# A nanobody against the helical face of a bacterial four-helix bundle protein

An arginine projects from one helix of the target, a bacterial four-helix bundle protein, just ahead of a run of hydrophobic residues and an exposed glycine. Its long side chain offers both a nonpolar stem and a charged tip. This surface is the site for a 120-residue nanobody, whose variants are compared here.

Target sequence: MELIGYKRLIVWQKTDELALLIYKITASFPKSEIFSLTSQLRRAALSVPTNIVEGYARNSRIEFKRFIVIALGSLAETKYLLDVSFRLKYIDEGVCNKAMYVADESGRLLWKLYRSIK

Starting nanobody: EVQLVESGGGLVQPGGSLTLSCAASGFTYPPVLNAWYRQAPGKKRELVAGIFSKGAIIYDDSVKGRFTISRDNAKNSVYLQMNSLRAEDTAVYYCARFQRRGGSYLEGVWGQGTLVTVSS

Here is the predicted structure of the unmutated complex.
């Protein structure tokens, strides 16, 4: 199936992959975290591709760049909360490293997109 | 009336340091992001560093380890500590504040800019 619109952006595809991975990872978190760490981490992770979609929809280079910067902030929060999840022993090192690799690639792609918009 | 006022720019030798300050006044909405941008001659205005309302910080790779962004909420001020300055850091530095107003609208306010010149 041919991708259209923002779905053609590699950075969106990678950040969407990260968000879905976070939902999978957090599904096994303690029930006590439903309205705390689980919700905060999921919200941060979803915000990354959401801001890309919002910026794309503005049809303005200046606004798109602004939303990409916001997406970078949400990614930084996601990485922090992943690290917290590891330190609380909710995820093991292997799971954390896998998610961090996707997050790091997402960051490189966000910066690349930001710099490509003239 | 909302306002951002930069200060601290100037002429400095390579390897030197400067602290830029950005004082905010008149704002009724909380910021989502406080940021420093710079524009070198003949170049686009580019993000240097940002600090988000929840405390996340981002840096452009070219300044990471040399520049530090910080915020003092009591003084409504944002700072950029610039160390180990290089000639390529020469630019007009702008502070910016981004906030949400009504729903998902993202509004940006900019200062007038302060010139930093790094030269022997």
């Amino acid at each position: 199936m041919e991708l259209i619109g923002y779905k053609r952006l590699i950075v969106w595809q990678k950040t969407d992959e990260l968000a879905l991975l976070i939902y999978k990872i957090t599904a096994s978190f303690p029930k006590s975290e439903i309205f705390s760490l689980t919700s905060q981490l999921r919200r941060a992770a979803l915000s990354v591709p959401t801001n890309i979609v919002e910026g794309y929809a503005r049809n303005s280079r200046i606004e798109f760049k602004r939303f990409i910067v916001i997406a970078l902030g949400s990614l930084a929060e996601t990485k922090y909360l992943l690290d917290v999840s590891f330190r609380l022993k909710y995820i093991d090192e292997g799971v954390c490293n896998k998610a961090m690799y996707v997050a790091d690639e997402s960051g490189r792609l966000l910066w690349k997109l930001y710099r490509s918009i003239k | 009336e909302v306002q951002l006022v930069e200060s601290g720019g100037g002429l400095v030798q390579p390897g030197g340091s400067l602290t830029l300050s950005c004082a905010a006044s008149g704002f009724t909405y909380p910021p989502v992001l406080n940021a420093w941008y710079r524009q070198a001659p003949g170049k686009k205005r580019e993000l240097v560093a940002g600090i988000f309302s929840k405390g996340a910080i981002i840096y452009d790779d070219s300044v990471k380890g040399r520049f530090t962004i910080s915020r003092d909420n009591a003084k409504n001020s944002v700072y950029l500590q610039m160390n180990s300055l290089r000639a390529e850091d020469t630019a007009v530095y702008y502070c910016a504040r981004f906030q949400r107003r009504g729903g998902s609208y993202l509004e940006g306010v900019w200062g007038q800019g302060t010139l930093v010149t790094v030269s022997s």

All structures are computed, and the effect of each change is inferred from the predicted interface rather than measured. Residues are numbered sequentially along each chain, not by an antibody convention. Each candidate is made from the baseline, the best design up to that point, and replaces it only by ranking higher.

In the starting model, the arginine, target R66, lies against binder F98 and L106 of CDR3. Binder L33 and F52 cover target V69 and I70, while binder I58 rests on target L72. The framework also takes part, with L47 lying against target V69, W111 and Y114, and D60 pairing with target R115.

## The CDR2 face and the flanks of CDR3

E107T, in CDR3, is set against the baseline, and the predicted advantage in binding goes to the baseline. Binder E107 has no persistent contact with the target, yet with threonine there the nanobody cannot be placed reliably. The contacts do not explain this result.

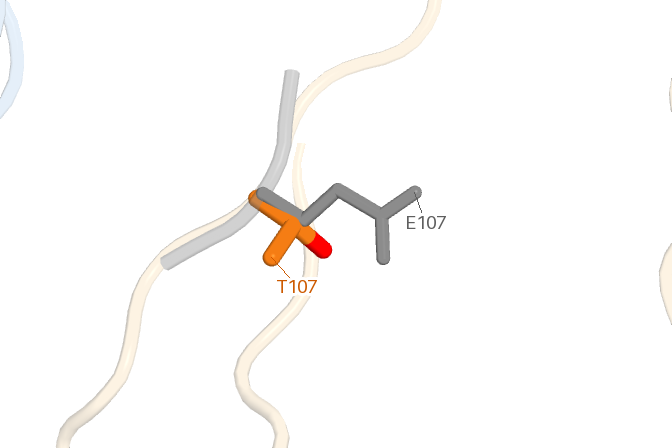
E107T is shown with the old side chain in gray and the new in orange; target residues, blue in these close-ups, are here too distant to be drawn. In every panel, a dashed line is a polar contact in that particular model; the text counts only contacts that most of the models share.

K54N, in CDR2, counts as a loss for predicted binding. Binder K54 forms a salt bridge with target E77, whereas the asparagine variant has no well-defined position on the target. A short, neutral amide probably cannot stand in for a long, positive side chain reaching toward that glutamate.

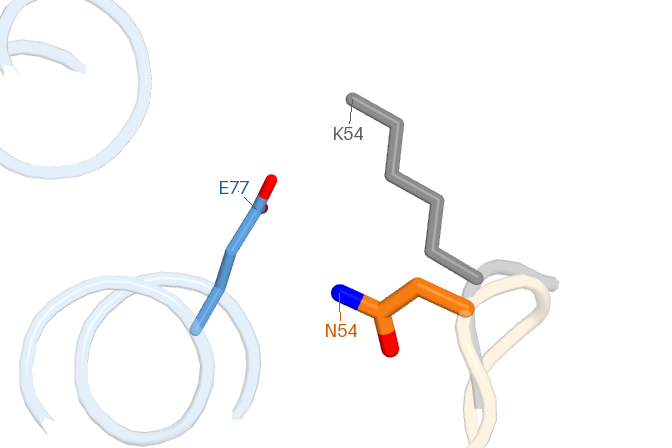
The change K54N is shown with target E77.

Modelled binding by the I58V variant trails that of the baseline. Binder I58, in CDR2, rests against target L72, and valine leaves the arrangement of the complex uncertain. Valine keeps the branched shape but has one carbon fewer, which suggests that this hydrophobic contact needs the full reach of isoleucine.

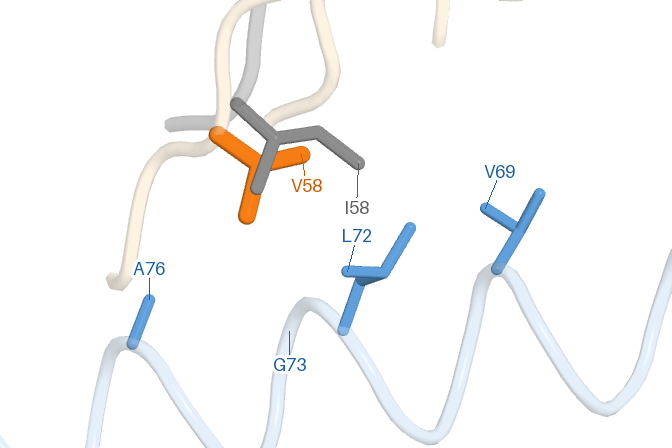
I58V appears beside target V69, L72, G73 and A76.

F52Y, also in CDR2, leaves the nanobody's predicted hold on the target looser. The phenylalanine ring lies over target V69, I70 and G73, where the glycine's lack of a side chain exposes the helix backbone. The tyrosine variant yields no dependable model. Its added hydroxyl may simply lack room so close to the helix.

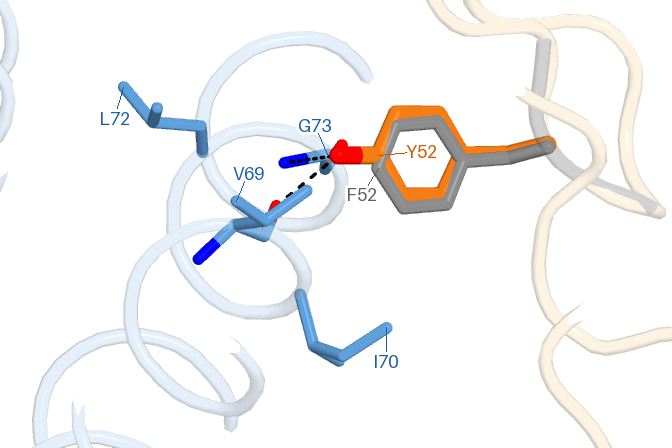
F52Y is drawn with target V69, I70, L72 and G73.

Of the baseline and the R100I variant, the baseline is expected to bind better. Binder R100, in CDR3, only grazes target N51, E54, F67 and I70, but with isoleucine the binding mode becomes uncertain. A short hydrocarbon is plausibly a poor match for the polar side of this patch, formed by target N51 and E54.

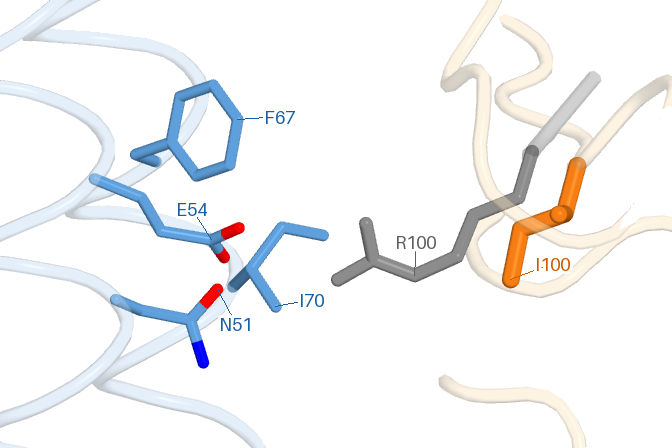
The R100I variant is laid onto the earlier design's pose, with target N51, E54, F67 and I70.

When L106R meets the baseline, the computed advantage stays with the baseline. Binder L106, in CDR3, nestles against target R66, F67 and I70, and no reliable placement emerges with arginine. The change likely spoils a hydrophobic fit while bringing a positive charge next to target R66.

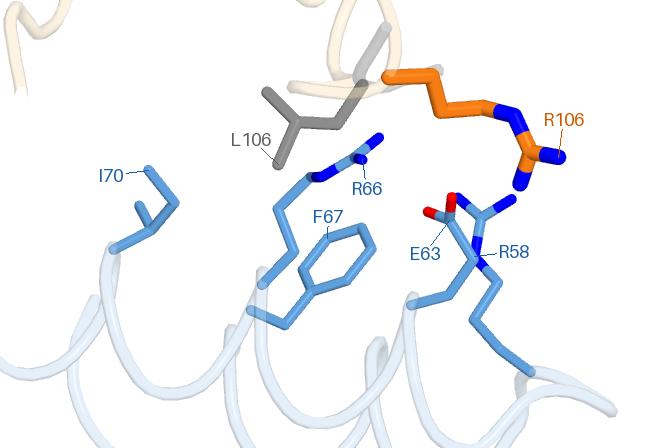
L106R is shown among target R58, E63, R66, F67 and I70.

## The target loop and the edge of CDR2

Y105D, in CDR3, counts as a win for predicted binding. The tyrosine only brushes R58, which sits in a target loop, whereas the aspartate forms a salt bridge with it. The new carboxylate also lies near the like charge of target E63, but the attraction appears to outweigh that cost. Y105D enters the baseline.

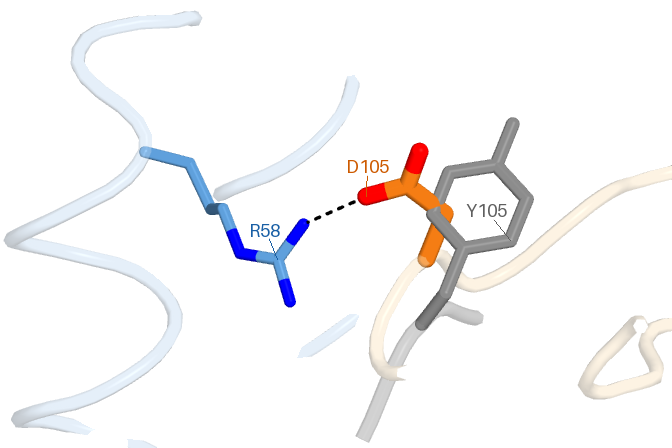
Y105D appears next to target R58.

With I58V made on this new baseline, predicted binding falls far behind. As before, binder I58 lies against target L72, and the valine variant cannot be positioned with any certainty. The gain in CDR3 evidently does not make up for a shortened hydrophobic side chain in CDR2.

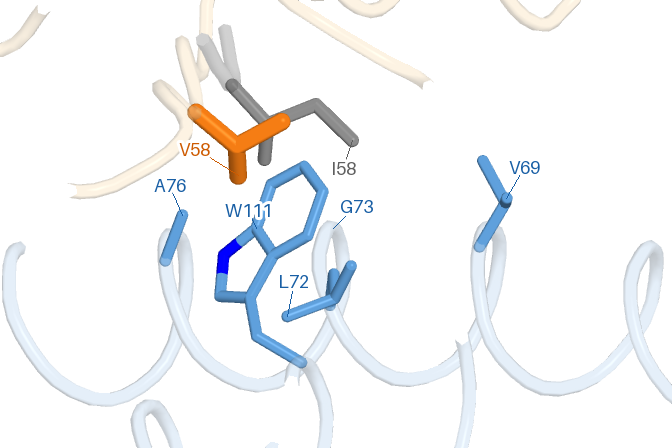
I58V is drawn with target V69, L72, G73, A76 and W111.

I57T, at the neighboring CDR2 position, leaves the modelled hold about as it was. Isoleucine and threonine alike make only glancing contact with target A76, so there is probably little packing to lose. Adjacent residues can thus differ greatly in their tolerance of change. The baseline keeps I57.

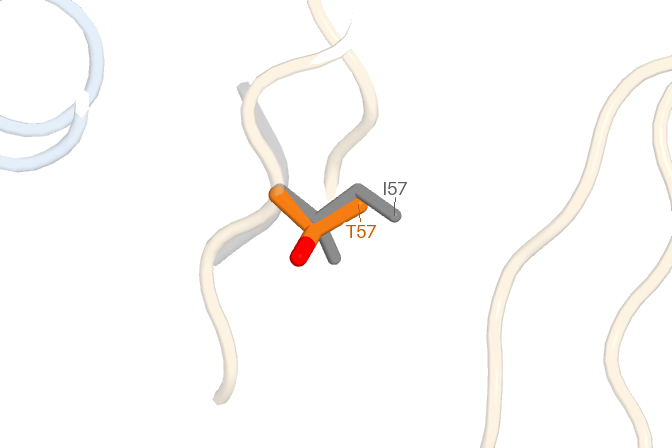
I57T is shown with no target residue near enough to be drawn.

## Around target R66 and the margins of the site

Between the baseline and the F98E variant, the better predicted binder is the variant. At this CDR3 position, phenylalanine leans on target R66, while glutamate forms a salt bridge with it. Two pairings disappear elsewhere, the salt bridges from binder R100 to target E54 and from binder D105 to target R58. That the candidate still improves suggests that matching the charge of R66 is especially valuable. F98E is carried forward.

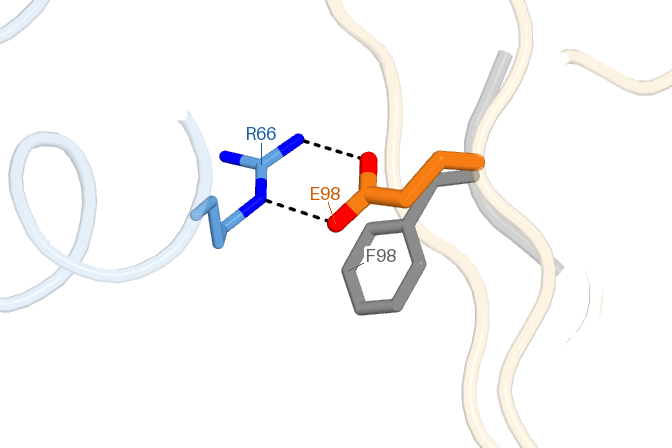
F98E is shown with target R66.

Y59T against the baseline is a tie in predicted binding. Either side chain at this CDR2 position only skims target W111, so the aromatic ring seems to add little. Binder K44 loses its packing against target K118, with no evident penalty. The change is not retained.

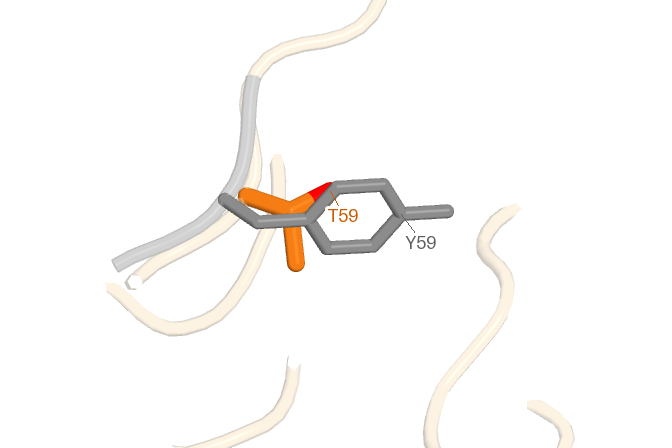
Y59T appears alone, as no target residue is close enough to draw.

Q99E, in CDR3, ranks as a gain for computed binding. Neither glutamine nor glutamate keeps a steady contact with the target, and the differences lie elsewhere. Binder R100 gains a hydrogen bond to target N51 and recovers its salt bridge with target E54. Binder K54 gives up its salt bridge with target E77 and settles against target R43. The benefit may be indirect, through loop conformation or a more negative CDR3 facing an arginine-rich surface. Q99E joins the baseline.

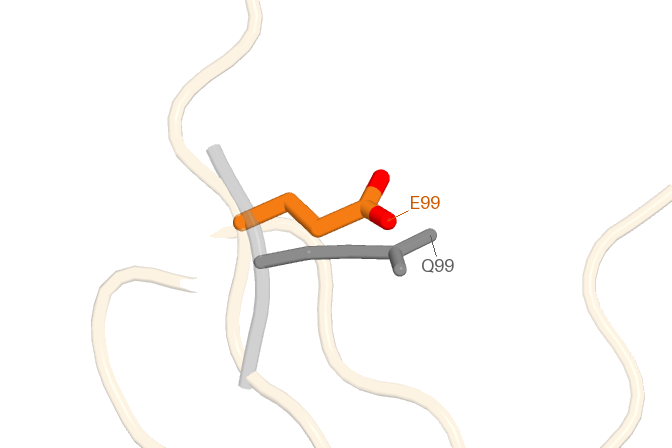
Q99E is shown without target residues, none being near enough to draw.

Predicted binding by the E107T variant, made from this baseline, resembles that of its parent. Both glutamate and threonine touch target R66 only lightly. The same change is unfavorable in the starting design, so its effect seems to depend on the surrounding sequence. Binder E107 stays.

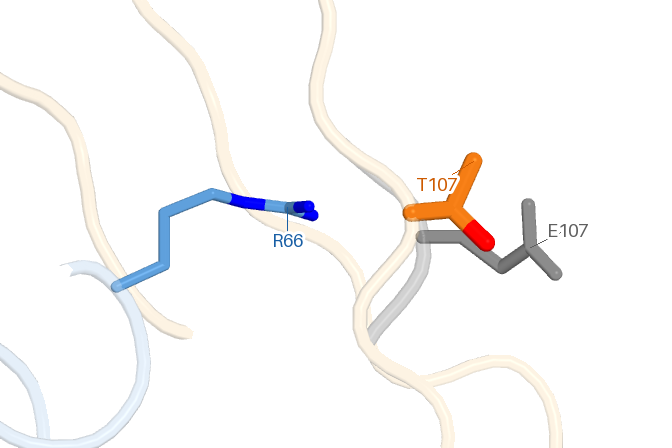
E107T is drawn beside target R66.

E98F, which restores the starting residue, leaves the predicted hold far looser. The salt bridge with target R66 gives way to ring packing. Binder L106 also loses a backbone hydrogen bond to R66, and binder K54 no longer rests on target R43. A new hydrogen bond from binder S104 to target E54 does not compensate. The reversal supports the inference that R66 is better met by an opposite charge.

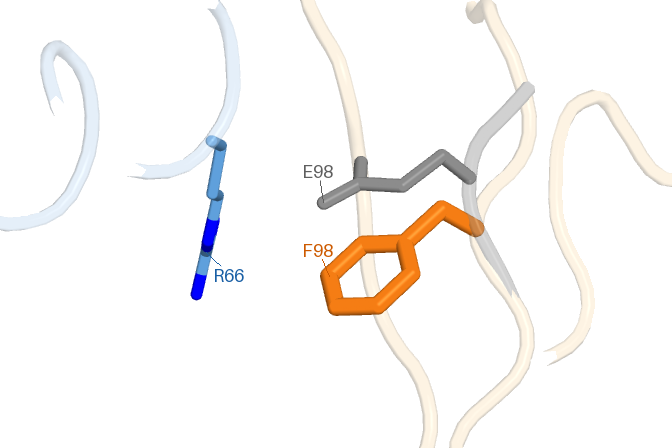
E98F appears with target R66.

Of the baseline and the L106I variant, the baseline is by far the better binder in the prediction. Binder L106 combines its backbone hydrogen bond to target R66 with packing against R66, F67 and I70, while the isomer gives no trustworthy complex. Isoleucine is similarly hydrophobic but branches closer to the backbone. Taken with L106R, this suggests that the position needs leucine's shape as well as its nonpolar character.

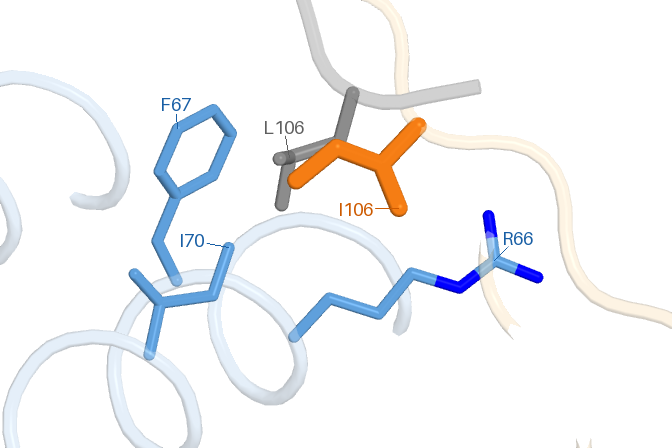
L106I is shown against target R66, F67 and I70.

Comparing E98Y with the baseline gives the modelled advantage to the baseline. Tyrosine lies against target R66 and V69 but offers no salt bridge. Elsewhere, binder L33 loses its packing with target I70, binder K54 that with target R43, and binder R100 its hydrogen bond to target N51. Even with a polar hydroxyl, a ring appears to be a poor substitute for the carboxylate.

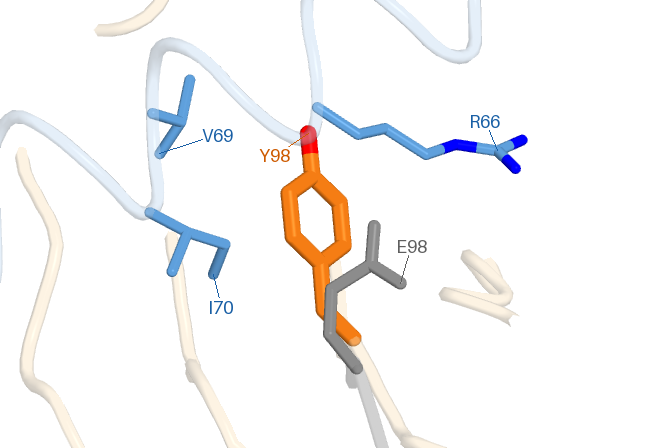
E98Y is drawn with target R66, V69 and I70.

## CDR2 over target G73 and E77

K54Y amounts to a heavy loss for predicted binding. In the baseline, binder K54 lies against target R43 despite their like charges. Tyrosine would remove that repulsion, yet the variant has no clearly defined binding mode. Since asparagine also fares worse, lysine's flexible length or its charge in the vicinity of target E77 may matter. A broken salt bridge cannot be the explanation here, because this baseline already lacks it.

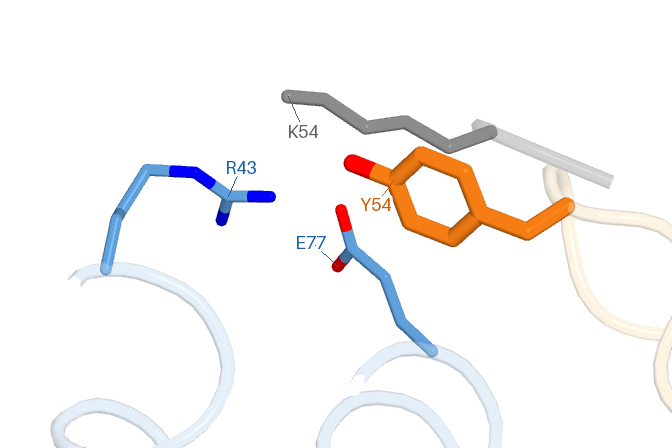
K54Y appears with target R43 and E77.

Computed binding by the F52N variant surpasses that of the baseline. The ring that covers target V69, I70 and G73 is replaced by a small amide, which forms a hydrogen bond to the backbone of G73. Around it, binder L33 gains packing with target V69, binder A56 meets target A76, and binder K54 leaves target R43 to lie against E77. With tyrosine worse than phenylalanine and asparagine better, a reasonable inference is that a compact polar residue lets CDR2 fit the helix more closely. F52N is kept.

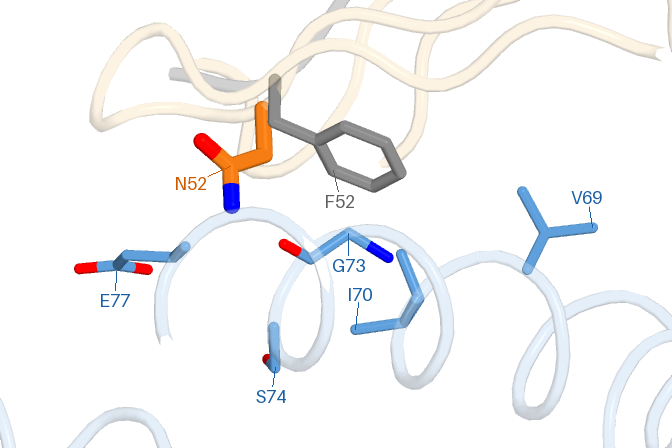
F52N is shown with target V69, I70, G73, S74 and E77.

## The interface as a whole

The best design overall carries F52N + F98E + Q99E + Y105D. It ranks far above the starting nanobody in predicted binding, and its interface is modelled with confidence, with the salt bridge from binder D105 to target R58 present again.

Final nanobody: EVQLVESGGGLVQPGGSLTLSCAASGFTYPPVLNAWYRQAPGKKRELVAGINSKGAIIYDDSVKGRFTISRDNAKNSVYLQMNSLRAEDTAVYYCAREERRGGSDLEGVWGQGTLVTVSS

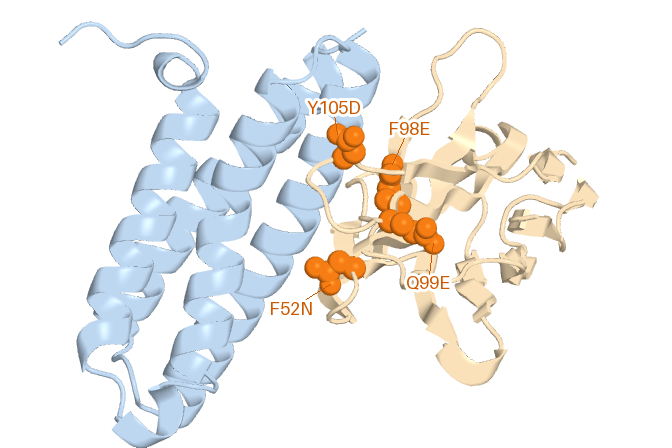
The whole final complex is shown with the target in pale blue, the binder in pale orange and the side chains that differ from the start as orange spheres.

The predictions favor a binder that covers the target's hydrophobic surface with closely fitting aliphatic side chains. Binder L106 belongs against target R66, F67 and I70, and binder I58 against target L72, G73 and W111. Binder L33 and L47 extend this cover, and binder D60 pairs with target R115, although no candidate varies these positions.

Around that core, the predictions favor complementary charges from CDR3: glutamate at 98 for target R66, aspartate at 105 for target R58, and arginine at 100 for target E54 and N51. Glutamate at 99 helps without a steady contact of its own. In CDR2, they favor asparagine at 52 for the exposed backbone of target G73, and lysine at 54 beside target E77.

Binder positions 57 and 59 accept threonine with little predicted effect, while 107 does so only in the later background. The models disfavor aromatic rings at binder positions 52, 54 and 98, shorter neutral residues at 54 and 100, and arginine at 106. They also warn against seemingly conservative changes in the core, where valine at 58 or isoleucine at 106 can carry a large predicted cost.